The most distinctive residue at this site is a tyrosine, the only one there, exposed near the end of a target helix. Around it lie a small greasy patch, a strand with an open edge and a few acidic side chains. The target is a DUF6036 domain-containing protein from the Terrabacteria group, and the binder is a minibinder of 78 residues. Nothing described here was made or tested in a laboratory: the structures and the binding effects alike are computed predictions.

Target sequence: MTEQPALDAAQLLAALDRHQVDCVLIGGMAVQAYGHVRTTVDLDVIAAWTPENLRRLAGALDELGARLRGVDADLLGIDLSDPAQLYDGGNFLMRTRHGDLDVFAVDQTAGAPTSYEALRARAVSVEVLGARILIAHPEDLIRMKTAASSFRDRPEAKRRQDLDDIAVLERLRAELDKAAAAKPTRGARDTGESP

Starting binder sequence: RVLTLRLSGSPEEIERNLREVLREAGASEEEIRRQVDSFRAAVARGEDPAGAMISIIFIFLFASGLAKPYTVRYEFRQ

A model of the two together, with the target as the first chain:
Amino acid sequence: MTEQPALDAAQLLAALDRHQVDCVLIGGMAVQAYGHVRTTVDLDVIAAWTPENLRRLAGALDELGARLRGVDADLLGIDLSDPAQLYDGGNFLMRTRHGDLDVFAVDQTAGAPTSYEALRARAVSVEVLGARILIAHPEDLIRMKTAASSFRDRPEAKRRQDLDDIAVLERLRAELDKAAAAKPTRGARDTGESP
Amino acid sequence: RVLTLRLSGSPEEIERNLREVLREAGASEEEIRRQVDSFRAAVARGEDPAGAMISIIFIFLFASGLAKPYTVRYEFRQ
Repeated sequence: MTEQPALDAAQLLAALDRHQVDCVLIGGMAVQAYGHVRTTVDLDVIAAWTPENLRRLAGALDELGARLRGVDADLLGIDLSDPAQLYDGGNFLMRTRHGDLDVFAVDQTAGAPTSYEALRARAVSVEVLGARILIAHPEDLIRMKTAASSFRDRPEAKRRQDLDDIAVLERLRAELDKAAAAKPTRGARDTGESP
Repeated sequence: RVLTLRLSGSPEEIERNLREVLREAGASEEEIRRQVDSFRAAVARGEDPAGAMISIIFIFLFASGLAKPYTVRYEFRQ
């Protein structure tokens, strides 16, 4: 009760769902959604970078009162309500009344860029407070966080957090491997199935 | 299809819901026993009961090939 997940994350997700934004939850909040409780301060999503989806995203950002954060925010003069200006960018680090929201067209920290289309194929569906969201598959999260943790300019605190998240996801993956190995197979033949 | 995880309450209440959800998702009574033992061990180590339940449910769904057919609903009311 006293240790709650980021309550505002549910409100951020609710806004995205109300506007039917096609996106996949990634980052630390996605790890938390798989049951790893920790303090988190922002929500990261990869969104479909199509004109139609960016109109929906612009609507959600307007509802959330989103503004760009960081030292360059005022200098850029970007109108988050304009889908064309969203389209021309690819990474939007924002502050909303419900917390920080980071929206990406692709995750460029991985060796191969990871887009919405690449993630959605094996993302899982979760519902919270009436909102439905896709969460990236644990293997996709491990890949993205592994790449991020090796980036030379990544702040040390973020690198340590990435490594902690990877450890949690690796434990989950190990349990999946054990469960899969224990799964009986119908008519197990001499297919060479071995430990 | 929707599996509802009731994430508020005592560890005992969460454990009861864990059993219900695993059964609804088709786990055998043997699998339920194993997962409840795992849940109890996690809570004894100081892990958050809600988090432990979530992890266990996803392990089961992925291992069973059921992650795609189900939507997992997080519910914070008792």

The tyrosine is the target's Y34. In the starting model, the binder met it with helix 3, where I54, F58 and F62 all packed against it. F62 also reached the target's V124, H137, P138 and L176, while I59 lay on L172, E175 and L176. The binder's strand 2 ran beside the target strand holding S125 and E127: V72 and Y74 paired with it backbone to backbone, and R73 formed a salt bridge with E127. K68, in the loop between helix and strand, hydrogen-bonded to the backbone of A121.

**Variant 1: S55R**

S55 sits on the binder's helix 3, where its side chain hydrogen-bonded to the backbone of the target's Y34. With S55R applied to the binder, binding was predicted to go up, and the replacement was carried forward. R55 gave up the bond to Y34 and instead packed on the target's E175, forming a salt bridge. The likely reason is charge: a long, positive side chain could reach an acidic one that serine had left alone.

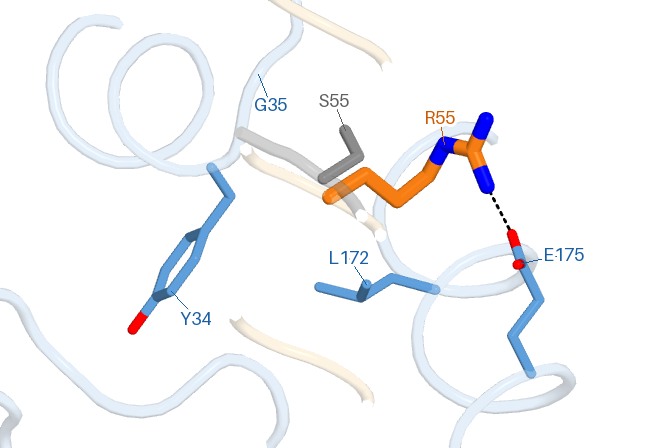
Close-up of S55R, with the old side chain in gray, the new one in orange and the target's Y34, G35, L172 and E175 in blue. These views use one predicted model apiece and draw its polar contacts as dashes; the text counts only contacts that most of the models share.

**Variant 2: T71S + V72S**

These neighbors lie on the binder's strand 2. T71 hydrogen-bonded to the target's S125 and packed on S125 and V126; V72 paired through its backbone with S125 and E127. T71S + V72S, compared with the best design so far, produced much looser predicted binding, so neither replacement was kept. The model gave no reliable placement for either serine, so there are no new contacts to interpret. Serine is smaller and less greasy than valine or threonine, which may have cost the strand some packing, but the two effects cannot be separated.

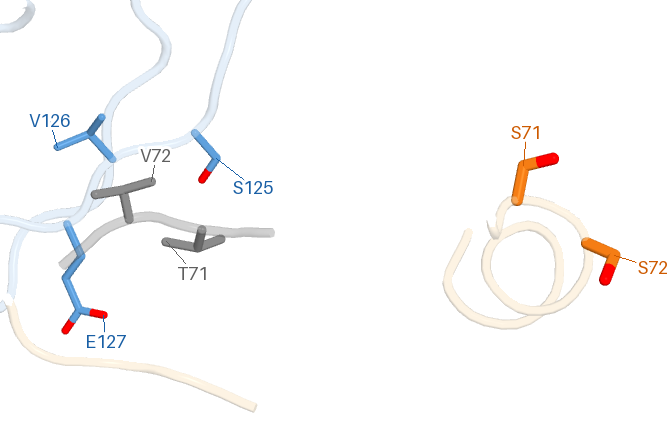
Close-up of T71S + V72S, laid onto the earlier design's pose, near the target's S125, V126 and E127.

**Variant 3: S28T + F58M**

S28, in a binder loop, had no steady contact with the target. F58, on helix 3, packed on the target's Y34 and V124. My guess, from the prediction, is that S28T + F58M strengthened binding, and both replacements were carried forward. T28 still touched nothing steadily, while M58 kept both of the old contacts, and the binder's A67 now packed on V124 as well. A slimmer, more flexible side chain may have let the surfaces settle closer, though the pair was never split.

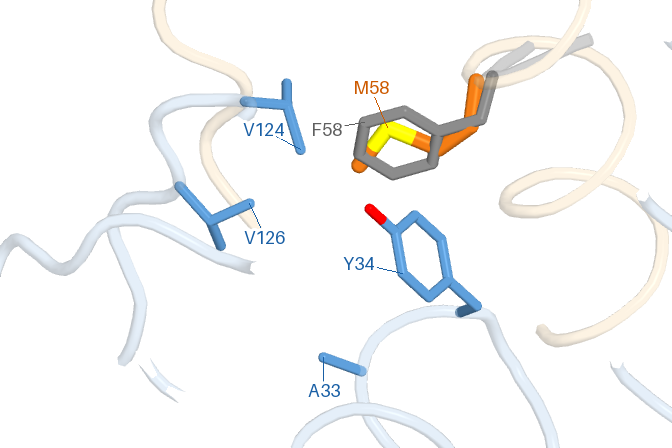
Close-up of F58M beside the target's A33, Y34, V124 and V126.

**Variant 4: I54E + F62I**

Both positions are on helix 3. I54 packed on the target's Y34 and G35, and F62 filled the patch formed by Y34, V124, H137, P138 and L176. Under I54E + F62I, predicted binding to the target was far worse, and the best design so far stood. Neither new side chain could be placed with confidence. Putting a charged glutamate where a greasy side chain had packed is a plausible cause, but the part played by F62I remains unknown.

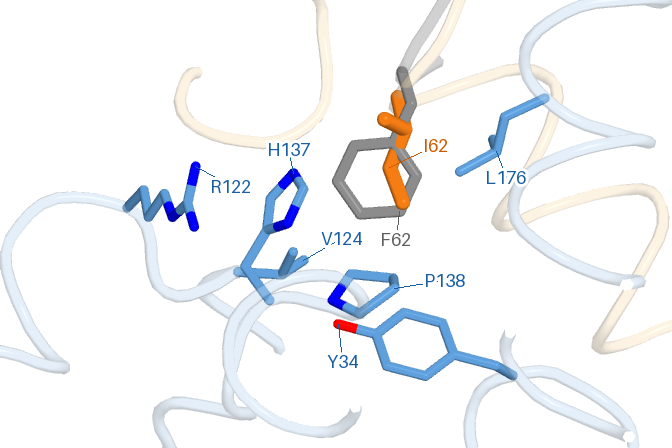
Close-up of F62I near the target's Y34, R122, V124, H137, P138 and L176.

**Variant 5: M58Y**

This replacement returned to M58, which packed on the target's Y34 and V124. M58Y seemed to diminish predicted affinity greatly, and it was dropped. Y58 still packed on the same two residues, but its neighbors suffered: R55 lost its packing on L172, A67 its packing on V124, and K68 its hydrogen bond to the backbone of R120. Tyrosine is bulkier and more rigid than methionine, and it probably pushed the surrounding contacts out of place.

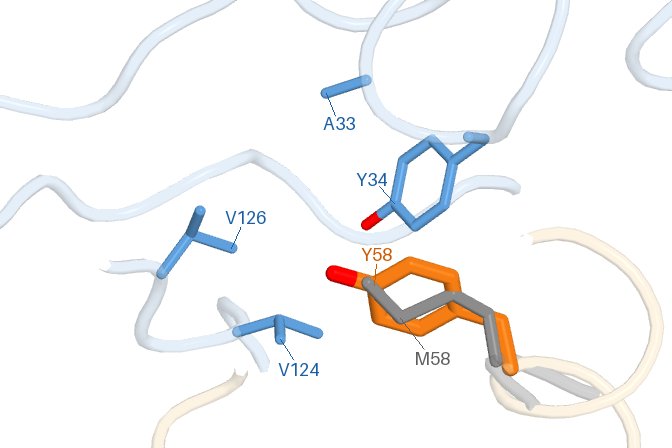
Close-up of M58Y beside the target's A33, Y34, V124 and V126.

**Variant 6: I54V + K68Y + R73Q**

I54 packed on the target's Y34 and G35. K68, in the loop, hydrogen-bonded to the backbone of R120, although its positive charge lay close to that of R120. R73, on strand 2, packed on E127 and formed a salt bridge with it. I54V + K68Y + R73Q weakened predicted binding severely, and none of it was kept. V54 held both old contacts, Y68 had no steady contact, and Q73 still packed on E127 but without the salt bridge. F76 gained packing on V128. The loss of two positively charged side chains and their polar contacts is the likeliest explanation, but this variant alone cannot apportion the blame.

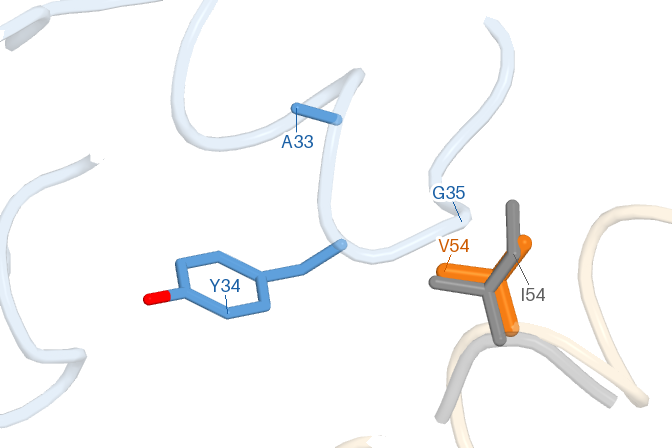
Close-up of I54V near the target's A33, Y34 and G35.

**Variant 7: R55S**

R55 now packed on the target's L172 and E175 and held its salt bridge with E175. This replacement put the original serine back. With R55S applied to the binder, binding was expected to go down, and arginine stayed. S55 hydrogen-bonded once more to the backbone of Y34, as it had at the start. That bond apparently did not make up for the lost charge pair and packing, which agrees with the first variant.

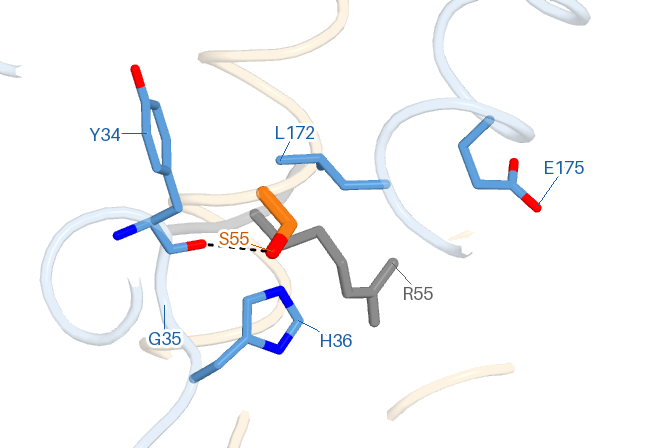
Close-up of R55S near the target's Y34, G35, H36, L172 and E175.

**Variant 8: I54V**

Here one replacement from the earlier triple was tried alone, at the helix position packing on the target's Y34 and G35. I54V, compared with the best design so far, produced about equivalent predicted binding, and isoleucine was retained. V54 packed on the same two residues. The side chains differ by a single carbon and are equally greasy, so this is unsurprising. It also suggests that the triple's trouble came mainly from K68Y, R73Q or both.

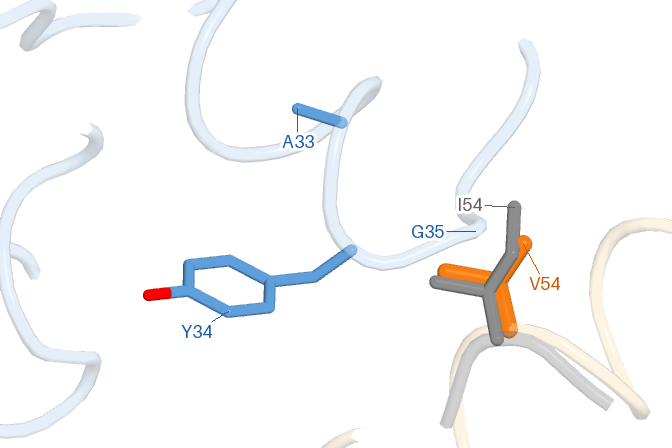
Close-up of I54V alone, beside the target's A33, Y34 and G35.

**Variant 9: R55Q + V72T**

R55 packed on L172 and E175 of the target, with its salt bridge to E175, while V72 paired through its backbone with S125 and E127. My guess, again from the prediction, is that R55Q + V72T weakened binding; neither was kept. Q55 hydrogen-bonded to the backbone of G35 instead, and T72 preserved the backbone pairing. M58 and A67 both lost their packing on V124. Glutamine is polar but uncharged, so it could not replace the salt bridge, though V72T may also have contributed.

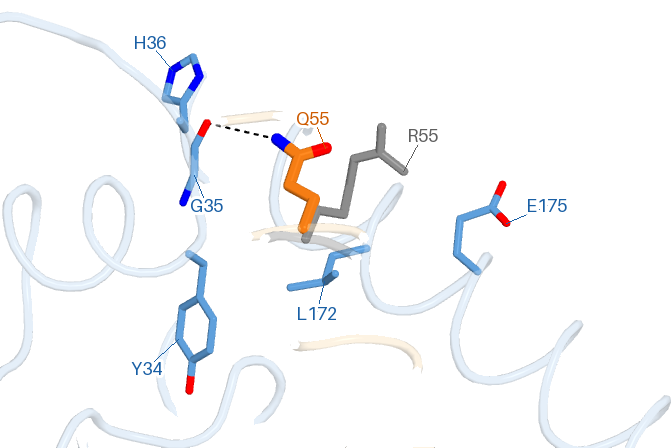
Close-up of R55Q near the target's Y34, G35, H36, L172 and E175.

**Variant 10: T71P**

T71, on strand 2, hydrogen-bonded to the target's S125 and packed on S125 and V126. Under T71P, predicted binding to the target was far worse, and threonine remained. P71 made only slight contact with S125. Proline has no hydroxyl group and a rigid ring that fits poorly in strands, so both the lost bond and a strained backbone may be to blame.

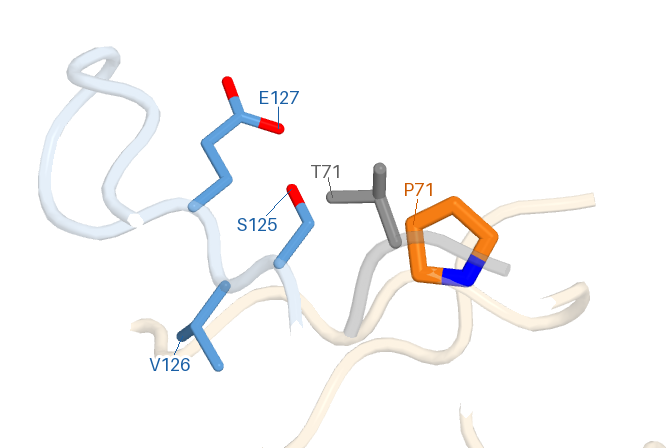
Close-up of T71P beside the target's S125, V126 and E127.

**Variant 11: R55L + R73E**

These two arginines each held a salt bridge, R55 with the target's E175 and R73 with E127. R55L + R73E seemed to diminish predicted affinity greatly, and both arginines stayed. The binder adopted a different pose, in which L55 packed on Y34, V124, P138 and L176 while E73 had no steady contact. Placing a negative charge opposite E127 would be expected to repel, but the two replacements were not tested apart.

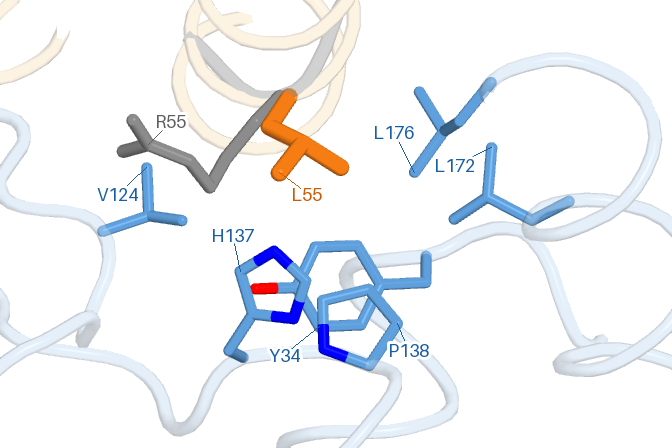
Close-up of R55L, with the old binder laid onto the new pose, near the target's Y34, V124, H137, P138, L172 and L176.

**Variant 12: I54Y + I59K + Y70F**

I54 packed on the target's Y34 and G35, I59 packed on L172 and E175, and Y70, on strand 2, only grazed S125. I54Y + I59K + Y70F weakened predicted binding severely, and all three were dropped. None of the new side chains had a trustworthy placement, so contacts cannot explain the result. One plausible factor is that lysine is a poor match for the greasy surface of L172.

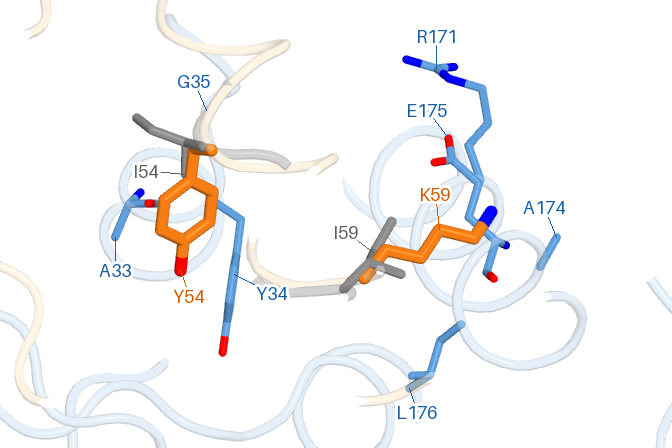
Close-up of I54Y + I59K, laid onto the earlier design's pose, near the target's A33, Y34, G35, R171, A174, E175 and L176.

**Variant 13: V2I + F62L + S64N**

V2, on strand 1, had no steady target contact. On helix 3, F62 packed on Y34, V124, H137, P138 and L176, and S64 lightly touched K183. With V2I + F62L + S64N applied to the binder, binding was predicted to go up, and all three were carried forward. L62 kept V124, P138 and L176 but gave up Y34 and H137. I2 brushed E127, N64 touched K183 as lightly as before, T71 added packing on E127, and Y74 lost its packing on A33. These mixed changes do not clearly explain the gain, and no single replacement can claim it.

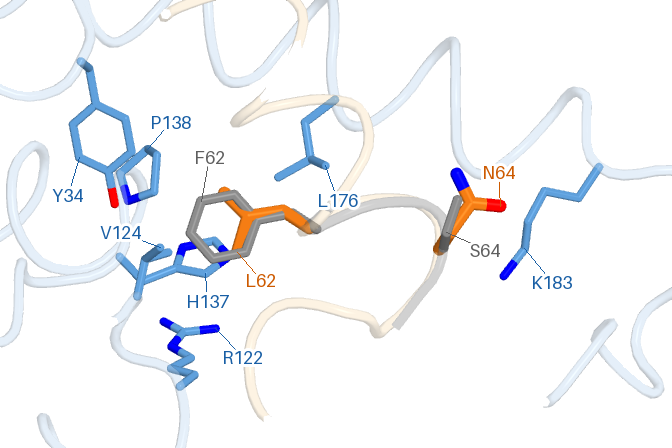
Close-up of F62L + S64N near the target's Y34, R122, V124, H137, P138, L176 and K183.

**Variant 14: K68L + R73Y**

K68 hydrogen-bonded to the backbone of the target's R120 and A121 and packed on A121. R73 packed on E127 and formed its salt bridge. K68L + R73Y, compared with the best design so far, produced much looser predicted binding, and neither was kept. L68 only skimmed R120, A121 and A123, while Y73 packed on E127 without a charge pair. Leucine cannot form a side-chain hydrogen bond and tyrosine carries no positive charge, so each change probably removed a polar anchor.

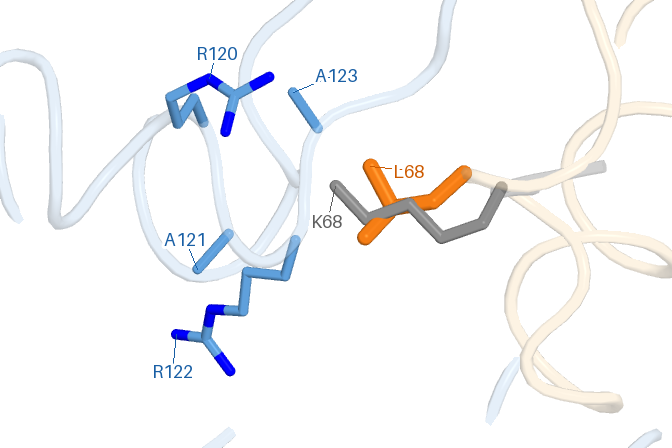
Close-up of K68L beside the target's R120, A121, R122 and A123.

**Variant 15: M58W + L62A + N64Q**

M58 packed on the target's Y34 and V124, L62 on V124, P138 and L176, and N64 lightly touched K183. My guess, from the prediction, is that M58W + L62A + N64Q weakened binding badly; none was carried forward. The pose shifted. W58 packed on Y34, V124 and V126 and hydrogen-bonded to the backbone of A33, but A62 kept only L176. Q64 touched A179 and K183 lightly. D48 gained packing on V37 and Y74 on A33, while R55 lost L172 and T71 lost its contacts with S125. A much larger side chain at one position and a much smaller one at another probably upset the fit.

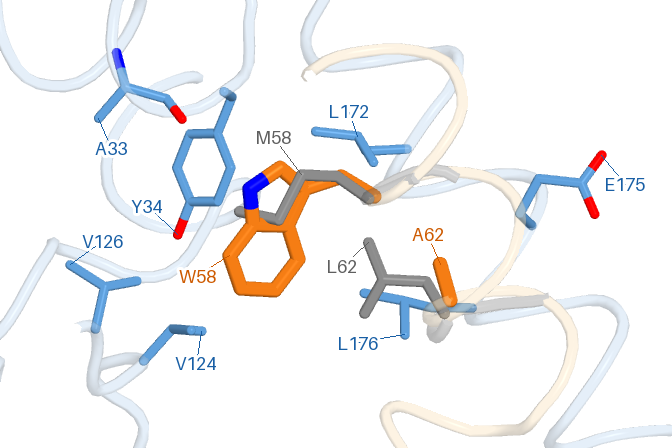
Close-up of M58W + L62A, with the old binder laid onto the new pose, near the target's A33, Y34, V124, V126, L172, E175 and L176.

**Variant 16: G51S**

G51, near the start of the contacting stretch of helix 3, lightly touched the target's Y34 and G35. Under G51S, predicted binding to the target was essentially unaffected, and glycine stayed. S51 packed on G35 and hydrogen-bonded to its backbone, and Y74 regained packing on A33. The contacts do not show why these additions brought no benefit.

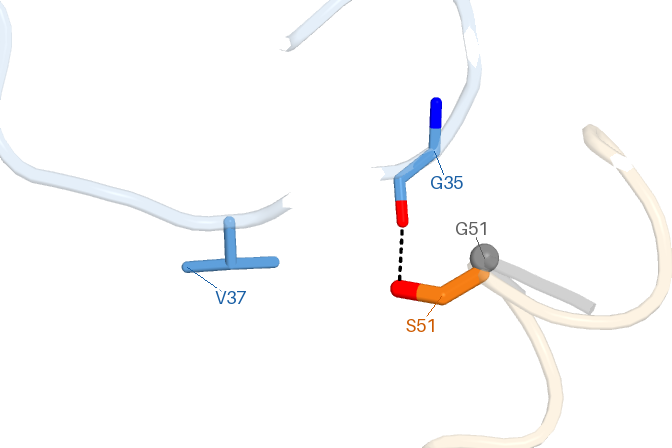
Close-up of G51S beside the target's G35 and V37.

The overall best was therefore the design from V2I + F62L + S64N, which also carried S55R, S28T and F58M. It was predicted to bind far better than the starting design.

Final binder sequence: RILTLRLSGSPEEIERNLREVLREAGATEEEIRRQVDSFRAAVARGEDPAGAMIRIIMIFLLANGLAKPYTVRYEFRQ

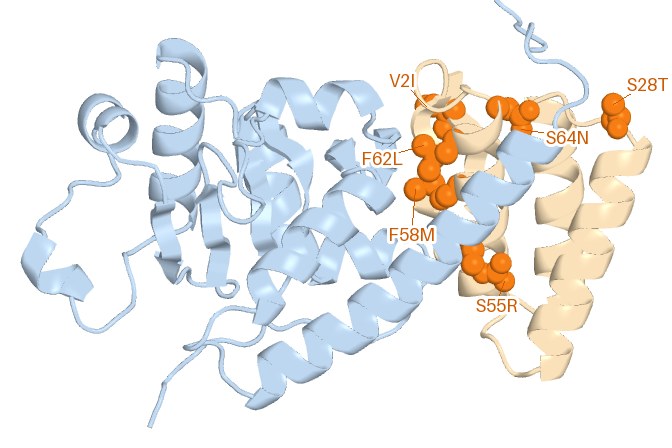
The whole final complex, with the target in pale blue, the binder in pale orange and the side chains that differ from the start as orange spheres.

**What this target wants from a binder**

The predictions favor a greasy helix face flanked by positive charge, beside a well-formed strand. Against the target's Y34 and G35, position 54 accepted isoleucine or valine equally; glutamate and tyrosine appeared only in failing combinations. Position 58 should pack on Y34 and V124 without crowding: methionine looked best, tyrosine alone was much worse, and tryptophan fared badly in company. At position 62, leucine belonged to an improved combination, while isoleucine and alanine belonged to poor ones, so a mid-sized greasy side chain is a reasonable but unproven choice. Isoleucine at 59 suits L172, and lysine there remains doubtful.

Charge matters most clearly at position 55, where arginine can pair with E175; putting serine back cost predicted affinity. Arginine at 73, facing E127, and lysine at 68, bonding to the backbone of R120 and A121, are also favored, although every replacement at either position was tested alongside others. On the strand, threonine at 71 is worth keeping and proline is worth avoiding. Valine at 72 supports the backbone pairing, but its own importance was never isolated. Above all, the predictions favor checking the neighbors: a new side chain can keep its own contacts, or even add some, and still leave the whole interface no better.